# An antibody Fv against a helix-turn-helix protein

The starting design is an antibody Fv whose VH and VL loops sit against a largely helical surface. Its target is a helix-turn-helix conjugative transposon-like domain-containing protein from Paenibacillaceae, possibly just one domain of it.

Target: MENKDDAEMITDRQLLELMQAVRQKDPEAMLQLIQLYKEDIVNISKFIHMPKEDAVSEIILEFLEYIQRSD

Starting design: VH: EVQLVESGGVLVKPGGSLKLSCAASGFSLRSYNMSWVRQTPEKRLEWVATIIQLIDRMYYTDDVKGRFTVSRDNARNNLFLQMSHLRSEDTGIYYCSRVRPDIGTDFWGRGTTLTVSS VL: DIQMTQSPTSLSVSVGETVTITCRISENIDNDLAWYQQKEGKSPQLLVYAASNLADGVPSRFSGSGSGTQYSLKINSLQSEDFGNYYCQHHYNLPLTFGGGTKVEIK

Backbone model:
Amino acid sequence: MENKDDAEMITDRQLLELMQAVRQKDPEAMLQLIQLYKEDIVNISKFIHMPKEDAVSEIILEFLEYIQRSD
Amino acid sequence: EVQLVESGGVLVKPGGSLKLSCAASGFSLRSYNMSWVRQTPEKRLEWVATIIQLIDRMYYTDDVKGRFTVSRDNARNNLFLQMSHLRSEDTGIYYCSRVRPDIGTDFWGRGTTLTVSS
Amino acid sequence: DIQMTQSPTSLSVSVGETVTITCRISENIDNDLAWYQQKEGKSPQLLVYAASNLADGVPSRFSGSGSGTQYSLKINSLQSEDFGNYYCQHHYNLPLTFGGGTKVEIK
Repeated sequence: MENKDDAEMITDRQLLELMQAVRQKDPEAMLQLIQLYKEDIVNISKFIHMPKEDAVSEIILEFLEYIQRSD
Repeated sequence: EVQLVESGGVLVKPGGSLKLSCAASGFSLRSYNMSWVRQTPEKRLEWVATIIQLIDRMYYTDDVKGRFTVSRDNARNNLFLQMSHLRSEDTGIYYCSRVRPDIGTDFWGRGTTLTVSS
Repeated sequence: DIQMTQSPTSLSVSVGETVTITCRISENIDNDLAWYQQKEGKSPQLLVYAASNLADGVPSRFSGSGSGTQYSLKINSLQSEDFGNYYCQHHYNLPLTFGGGTKVEIK
């Protein structure tokens, strides 16, 4: 089983800072966060019954919206 | 070492309510999708519910929609299944499980037994 | 919903025999199929994932095969610890569904 921390080598503090920047709608931070979770996003798309590109886009939107709403 | 320990299963009368708990250790609950799966007295396995942690979405099998709710406390590493309007066909062993979309269920809990009977 | 038909429902076999369990699926699931083993009184455990990959610690006498709508689990030279129930499951989409199970018991 892969460990996300092993694959990405990002610290908890760096992730927290990235999430704060995403909450402030920084587009570079949004892209970086999507890239960090890219494999998770693709894997989750398998649970949604629609064409893959549409499912991935929907999950990205929901993921960013969730981060921006939560603390 | 990964462990999943369910609790709360008891004898309940039809129409009753019950909350099951699942204590996770050895991994962070917030990093994984989690499911509830039940095993009937006839030994069939039935998917009940899944939480997709990344987008905070809960999905349920049709049979339990409106009656069962999944929730979690990521800080305490606990998953819950709140059940209401219980029926005799809800009788079974309830497992919480850790799910990877490309693998399936990579860990199963030890189970907790719910009996719904008059 | 994707429907799964697992056969046989039960097998009565001796140690050393070869066992094959089949799972037929109502539509193509693109190898998103897992096999689980459940020994008497225990929880299920992952045996095979992605149709043909052995989970960590699973003996090489187990193998998974198949594609599309038909998959098989094979146990070569069955050992005494292999008796129990076996289940296939797809995880191609929601709802997740399981096969009906196969009880493998001593003859």

Numbering is sequential along each chain, and residues without a VH or VL label belong to the target. All structures and outcomes here are computed, with each change judged from a predicted interface and never measured.

In CDR-H2, VH Ile52, Leu54 and Ile55 cover a hydrophobic patch that includes Tyr37, Ile44, Ile59 and Phe63. Beside it, VH Arg57 pairs with Glu62, and framework VH Arg72 hydrogen-bonds to Tyr66. Phe47 meets VH Ile52, VH Pro101 and VL Leu94. Lys46 forms salt bridges with VH Asp102 and VL Asp32, while VL Asn93 hydrogen-bonds to His49.

Each candidate is built on, and compared with, the best design so far, called the parent.

## VH Pro101 to Trp

Q: What does tryptophan in place of VH Pro101 do in CDR-H3?

A: Predicted affinity is about unchanged, and the parent stays. Proline lies against Asn43 and Phe47. Tryptophan keeps both, reaches Ile44 and hydrogen-bonds to Asp40, but VL Asn93 loses its bond to His49. The gains and the loss may cancel.

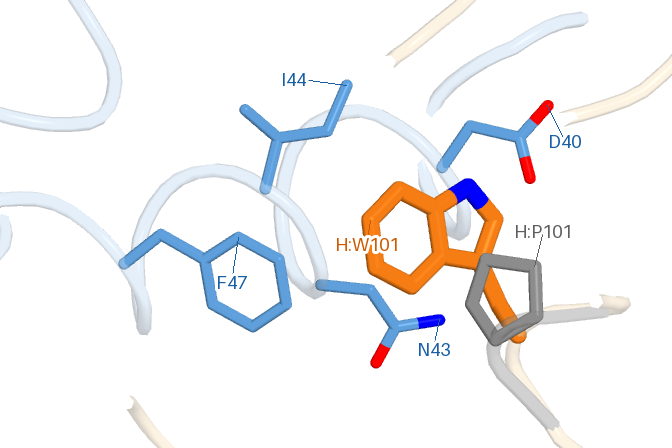
Tryptophan in place of VH Pro101 by Asp40, Asn43, Ile44 and Phe47, with the old binder laid onto the new pose (old side chain gray, new orange, target blue). These views use one predicted model apiece and draw its polar contacts as dashes; only those that persist from model to model count as bonds in the text.

## VH Asp102 to Tyr, VL Asp32 to Asn, VL Leu96 to Met

Q: What about tyrosine in place of VH Asp102, asparagine in place of VL Asp32 and methionine in place of VL Leu96?

A: The calculation disfavors the trio, so it is dropped. Both aspartates pair with Lys46 in the parent, and VL Leu96 grazes Phe47. The candidate cannot be placed reliably. Removing the lysine's negative partners is a plausible cause, though no change is tested alone.

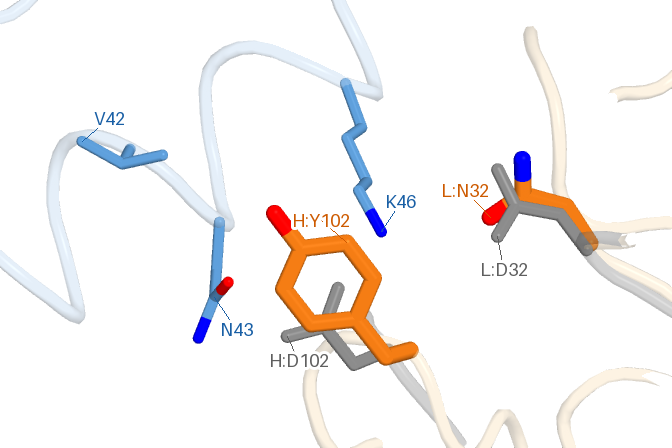
VH Tyr102 and VL Asn32, laid onto the parent's pose near Val42, Asn43 and Lys46.

## VL Leu94 to Trp

Q: How does tryptophan in place of VL Leu94 fare in CDR-L3?

A: It is a poorer predicted binder and is set aside. Leucine rests against Phe47, whereas tryptophan yields no trustworthy pose. Its broad, rigid ring may not fit there.

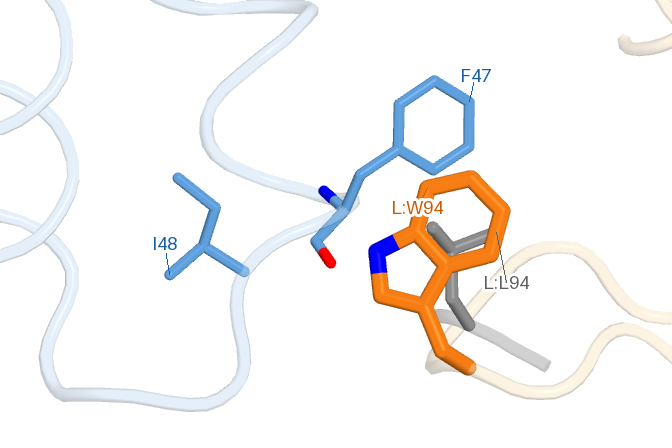
VL Trp94, laid onto the parent's pose beside Phe47 and Ile48.

## VH Tyr32 to Thr, VH Leu54 to Arg, VL Leu94 to Phe

Q: Suppose we combine threonine in place of VH Tyr32, arginine in place of VH Leu54 and phenylalanine in place of VL Leu94?

A: Predicted affinity falls, and we keep the parent. VH Tyr32, in CDR-H1, has no stable contact to lose. But arginine brings charge where leucine meets Tyr37, Ile44 and Phe63, and VL position 94 again receives a ring. Either could hurt; with the pose uncertain and the changes combined, we cannot say which.

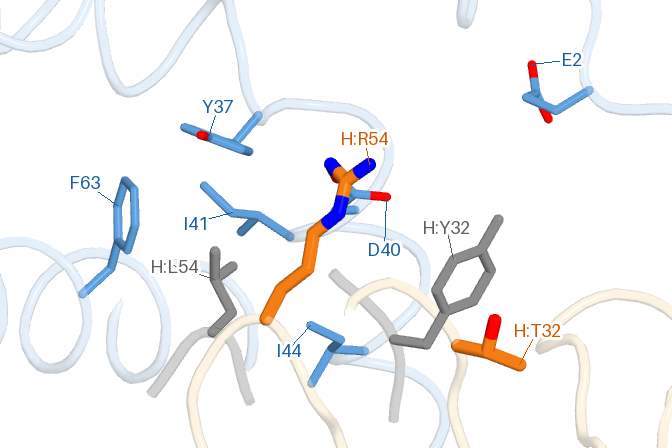
VH Arg54 and Thr32, shown with Tyr37, Asp40, Ile41, Ile44 and Phe63.

## VL Asn93 to Tyr

Q: What happens with tyrosine in place of VL Asn93 in CDR-L3?

A: The calculation favors it, and it becomes the parent. The hydrogen bond to His49 gives way to ring packing against His49 and Phe47. VL Leu94 gains a backbone-to-backbone hydrogen bond with Phe47, VH Tyr59 reaches Ile48 and VH Leu54 reaches Asp40, although VH Pro101 leaves Asn43. An aromatic face seems to seat this edge better than a small amide.

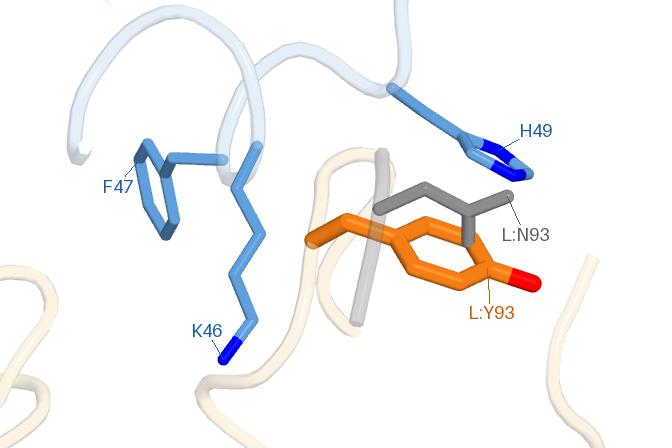
VL Tyr93 in place of asparagine, with Lys46, Phe47 and His49.

## VL His91 to Tyr

Q: And tyrosine in place of VL His91, in the same loop?

A: Predicted affinity rises, so this change is carried forward too. Histidine only brushes Phe47, and tyrosine only brushes Lys46 and Phe47. However, VH Pro101 now packs against Asn43 and Ile44 and makes a backbone hydrogen bond to Lys46. The benefit may be indirect, through the positioning of CDR-H3.

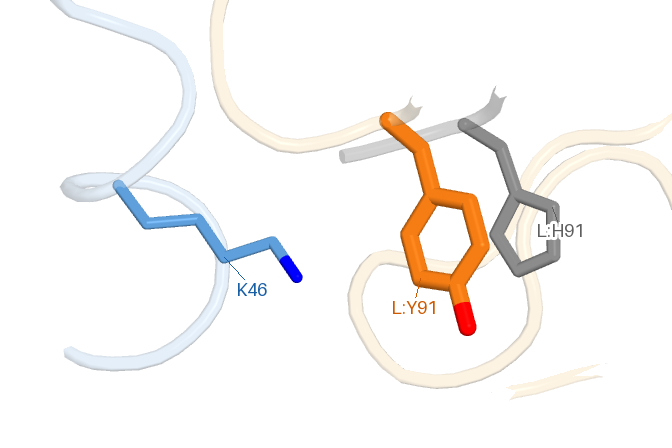
VL Tyr91 in place of histidine, near Lys46.

## VH Val99 to Ala

Q: What follows from alanine in place of VH Val99 in CDR-H3?

A: The result is a poorer predicted binder, and valine stays. Its light touch on Phe47 disappears, while VH Leu54 loses Ile41 and VH Pro101 loses Ile44. The branched side chain probably braces the loops that do the packing.

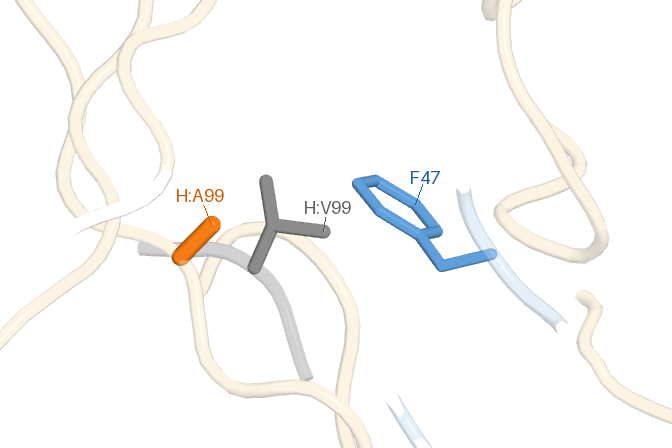
VH Ala99 in place of valine, near Phe47.

## VH Leu54 to Met

Q: How does methionine in place of VH Leu54 compare in CDR-H2?

A: Predicted affinity holds roughly level, so leucine is retained. Both side chains contact Tyr37, Asp40, Ile41, Ile44 and Phe63. This mostly nonpolar site appears to accept either shape at a similar size.

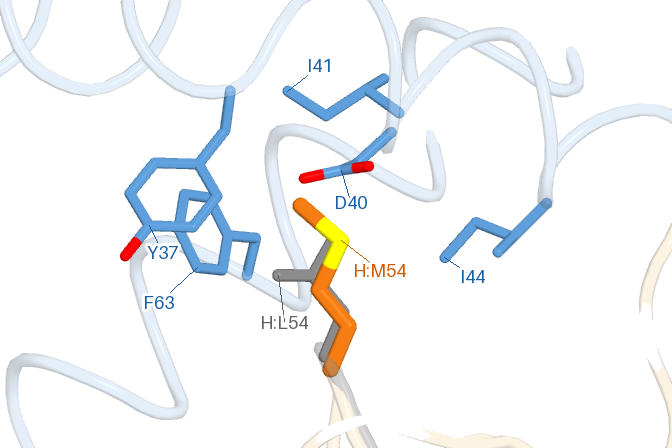
VH Met54 in place of leucine, among Tyr37, Asp40, Ile41, Ile44 and Phe63.

## VH Asp56 to Leu

Q: What of leucine in place of VH Asp56, also in CDR-H2?

A: This is disfavored by the calculation and goes no further. In the parent, aspartate lies against Tyr66 and forms a salt bridge with Arg69. Leucine preserves only the packing, so the missing charge pair is the likely cost.

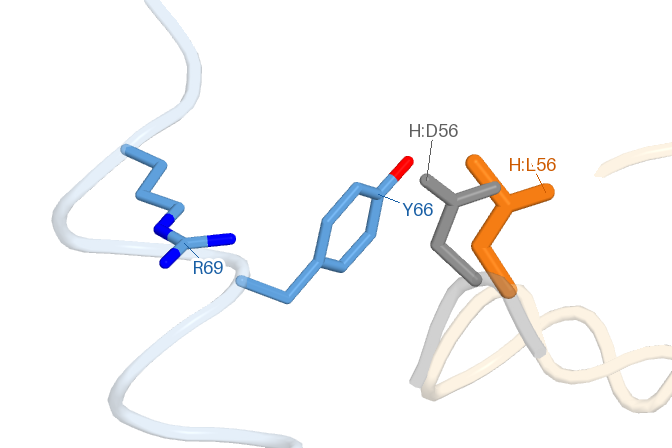
VH Leu56 in place of aspartate, by Tyr66 and Arg69.

## VL Tyr91 to Phe

Q: What is the effect of phenylalanine in place of VL Tyr91?

A: Predicted affinity falls sharply, and tyrosine stays. The ring still grazes Phe47 but no longer Lys46, and VH Pro101 also stops packing against Lys46. Only a hydroxyl differs, so it may help organize this corner, but these modest contact losses do not explain so large a drop.

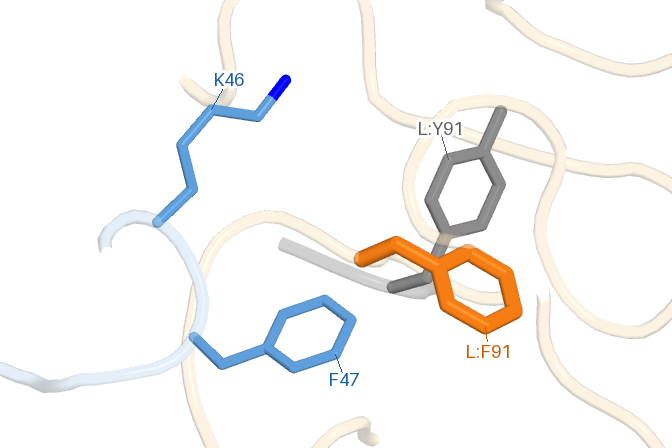
VL Phe91 in place of tyrosine, with Lys46 and Phe47.

## VH Asn33 to Ile, VH Arg57 to Lys, VL Leu94 to Gly

Q: Now consider isoleucine in place of VH Asn33, lysine in place of VH Arg57 and glycine in place of VL Leu94. What results?

A: This is a far poorer predicted binder, and it is discarded. Isoleucine, in CDR-H1, packs against Ile44 and Phe47, which asparagine only skims. Lysine keeps arginine's salt bridge to Glu62 but loses Glu58. Glycine gives up both the packing and the backbone bond with Phe47.

The pose shifts: VL Tyr91 and Tyr93 gain contacts, while VH Leu54 slips off Asp40 and Ile41, and VH Pro101 off Ile44. Lost anchoring probably outweighs the new packing, though we cannot single out one change.

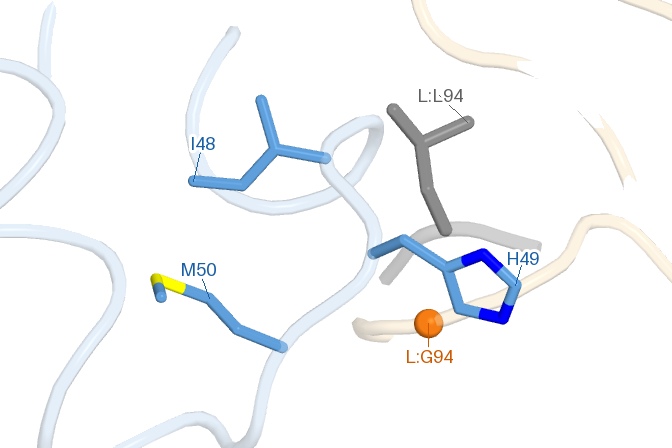
VL Gly94 near Ile48, His49 and Met50, with the old binder laid onto the new pose.

## VH Gln53 to Ala, VL Tyr92 to Lys, VL Leu94 to Met

Q: How about alanine in place of VH Gln53, lysine in place of VL Tyr92 and methionine in place of VL Leu94?

A: The combination is a better predicted binder, and all three changes enter the parent. Before and after, VH position 53 grazes Tyr66, and VL position 92 grazes Lys46 and Phe47. Methionine keeps leucine's packing and backbone bond with Phe47. These contacts neither explain the gain nor show which change supplies it.

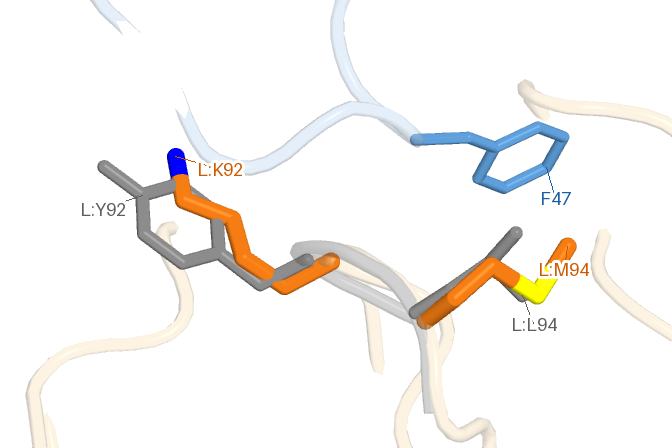
VL Met94 and Lys92 in place of leucine and tyrosine, near Phe47.

## VH Ser28 to Pro, VH Leu29 to Ile, VH Arg100 to Asn

Q: What comes of proline in place of VH Ser28, isoleucine in place of VH Leu29 and asparagine in place of VH Arg100?

A: Predicted affinity falls, so none is kept. The CDR-H1 positions make no lasting target contact either way, and VH position 100 still only brushes Phe47. VH Asn33 gains packing with Phe47 and VH Asp102 a bond to Asn43, but VH Leu54 loses Ile41 and Ile44, and VH Arg72 loses Tyr66. Together, the changes may reshape the loops.

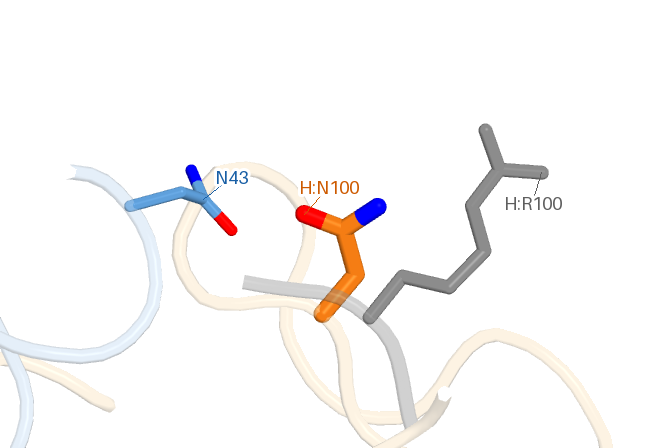
VH Asn100 in place of arginine, with Asn43.

## VH Ile52 to Leu

Q: What does leucine in place of VH Ile52 do in CDR-H2?

A: The calculation strongly disfavors it, and isoleucine remains. Isoleucine spans Ile44 and Phe47; leucine meets Phe47 and Ile48 instead, and the VH Arg72 bond to Tyr66 is lost. These side chains are isomers, so the position of the branch seems to matter here.

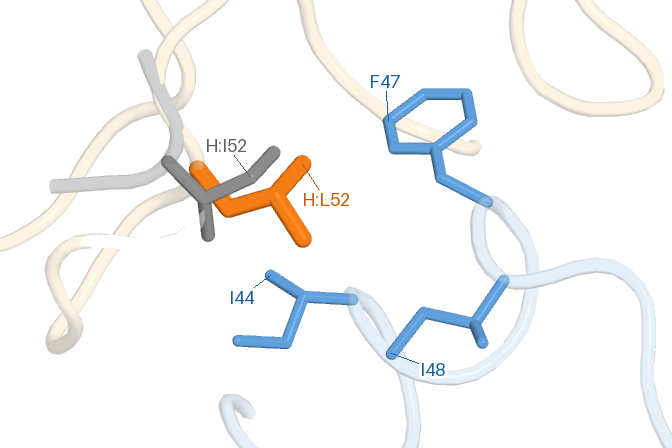
VH Leu52 in place of isoleucine, with Ile44, Phe47 and Ile48.

## VH Ser31 to Asp

Q: What happens with aspartate in place of VH Ser31 in CDR-H1?

A: The calculation sees little difference, and the parent stands. Serine has no consistent target contact, and aspartate merely grazes Met1, presumably too little to matter.

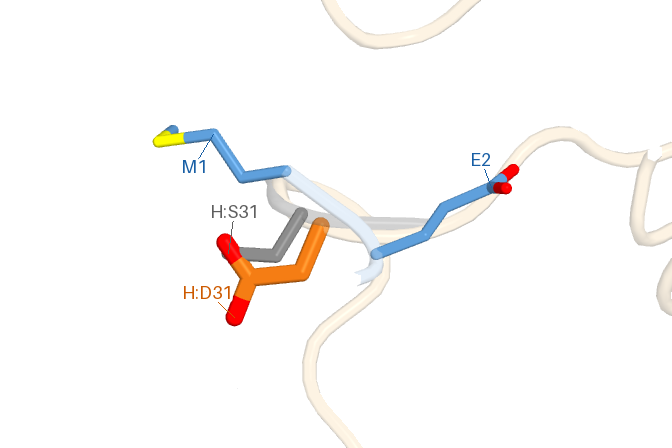
VH Asp31 in place of serine, near Met1 and Glu2.

## VH Ser31 to Tyr

Q: And with tyrosine in place of VH Ser31?

A: Predicted affinity falls, so serine stays. Tyrosine reaches Tyr37 and VH Asn33 packs against Phe47, but VH Leu54 loses Ile41 and VH Arg72 loses its bond to Tyr66. Since the smaller aspartate is tolerated, the ring's bulk may be displacing better contacts.

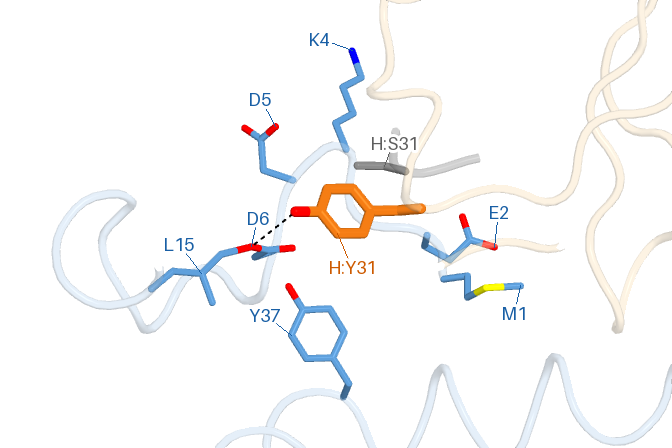
VH Tyr31 in place of serine, with Tyr37, Leu15 and N-terminal residues including Met1 and Glu2.

## The resulting design

The best design carries VH Ala53 and VL Tyr91, Lys92, Tyr93 and Met94. It is a far better predicted binder than the start, and its interface is modelled with confidence.

Final design: VH: EVQLVESGGVLVKPGGSLKLSCAASGFSLRSYNMSWVRQTPEKRLEWVATIIALIDRMYYTDDVKGRFTVSRDNARNNLFLQMSHLRSEDTGIYYCSRVRPDIGTDFWGRGTTLTVSS VL: DIQMTQSPTSLSVSVGETVTITCRISENIDNDLAWYQQKEGKSPQLLVYAASNLADGVPSRFSGSGSGTQYSLKINSLQSEDFGNYYCQHYKYMPLTFGGGTKVEIK

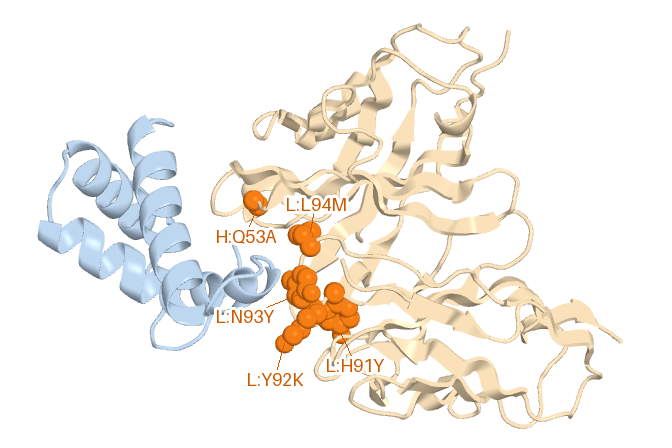
The whole final complex, with the target pale blue, the binder pale orange and side chains that differ from the start as orange spheres.

## What this target wants from a binder

The predictions favor close nonpolar packing around Phe47 and the helical patch containing Ile44 and Phe63. That means isoleucine specifically at VH 52 and leucine or methionine at VH 54, alongside VH Ile55 and Pro101. On the VL side, they favor tyrosine at 93 against Phe47 and His49, and methionine or leucine at 94. VL Tyr91, with its hydroxyl, and VH Val99 appear to support the interface despite little direct contact.

Around this core, the preferred models match charges: VL Asp32 with Lys46, and VH Arg57 with Glu58 and Glu62. Aspartate is favored over leucine at VH 56, near Tyr66 and Arg69, and VH Arg72 hydrogen-bonds to Tyr66.

The predictions argue against tryptophan at VL 94 and tyrosine at VH 31. More tentatively, since these come in combinations, they discourage phenylalanine or glycine at VL 94, arginine at VH 54 and removing the acids beside Lys46. Throughout, a new contact tends to be favored only when the existing core packing survives.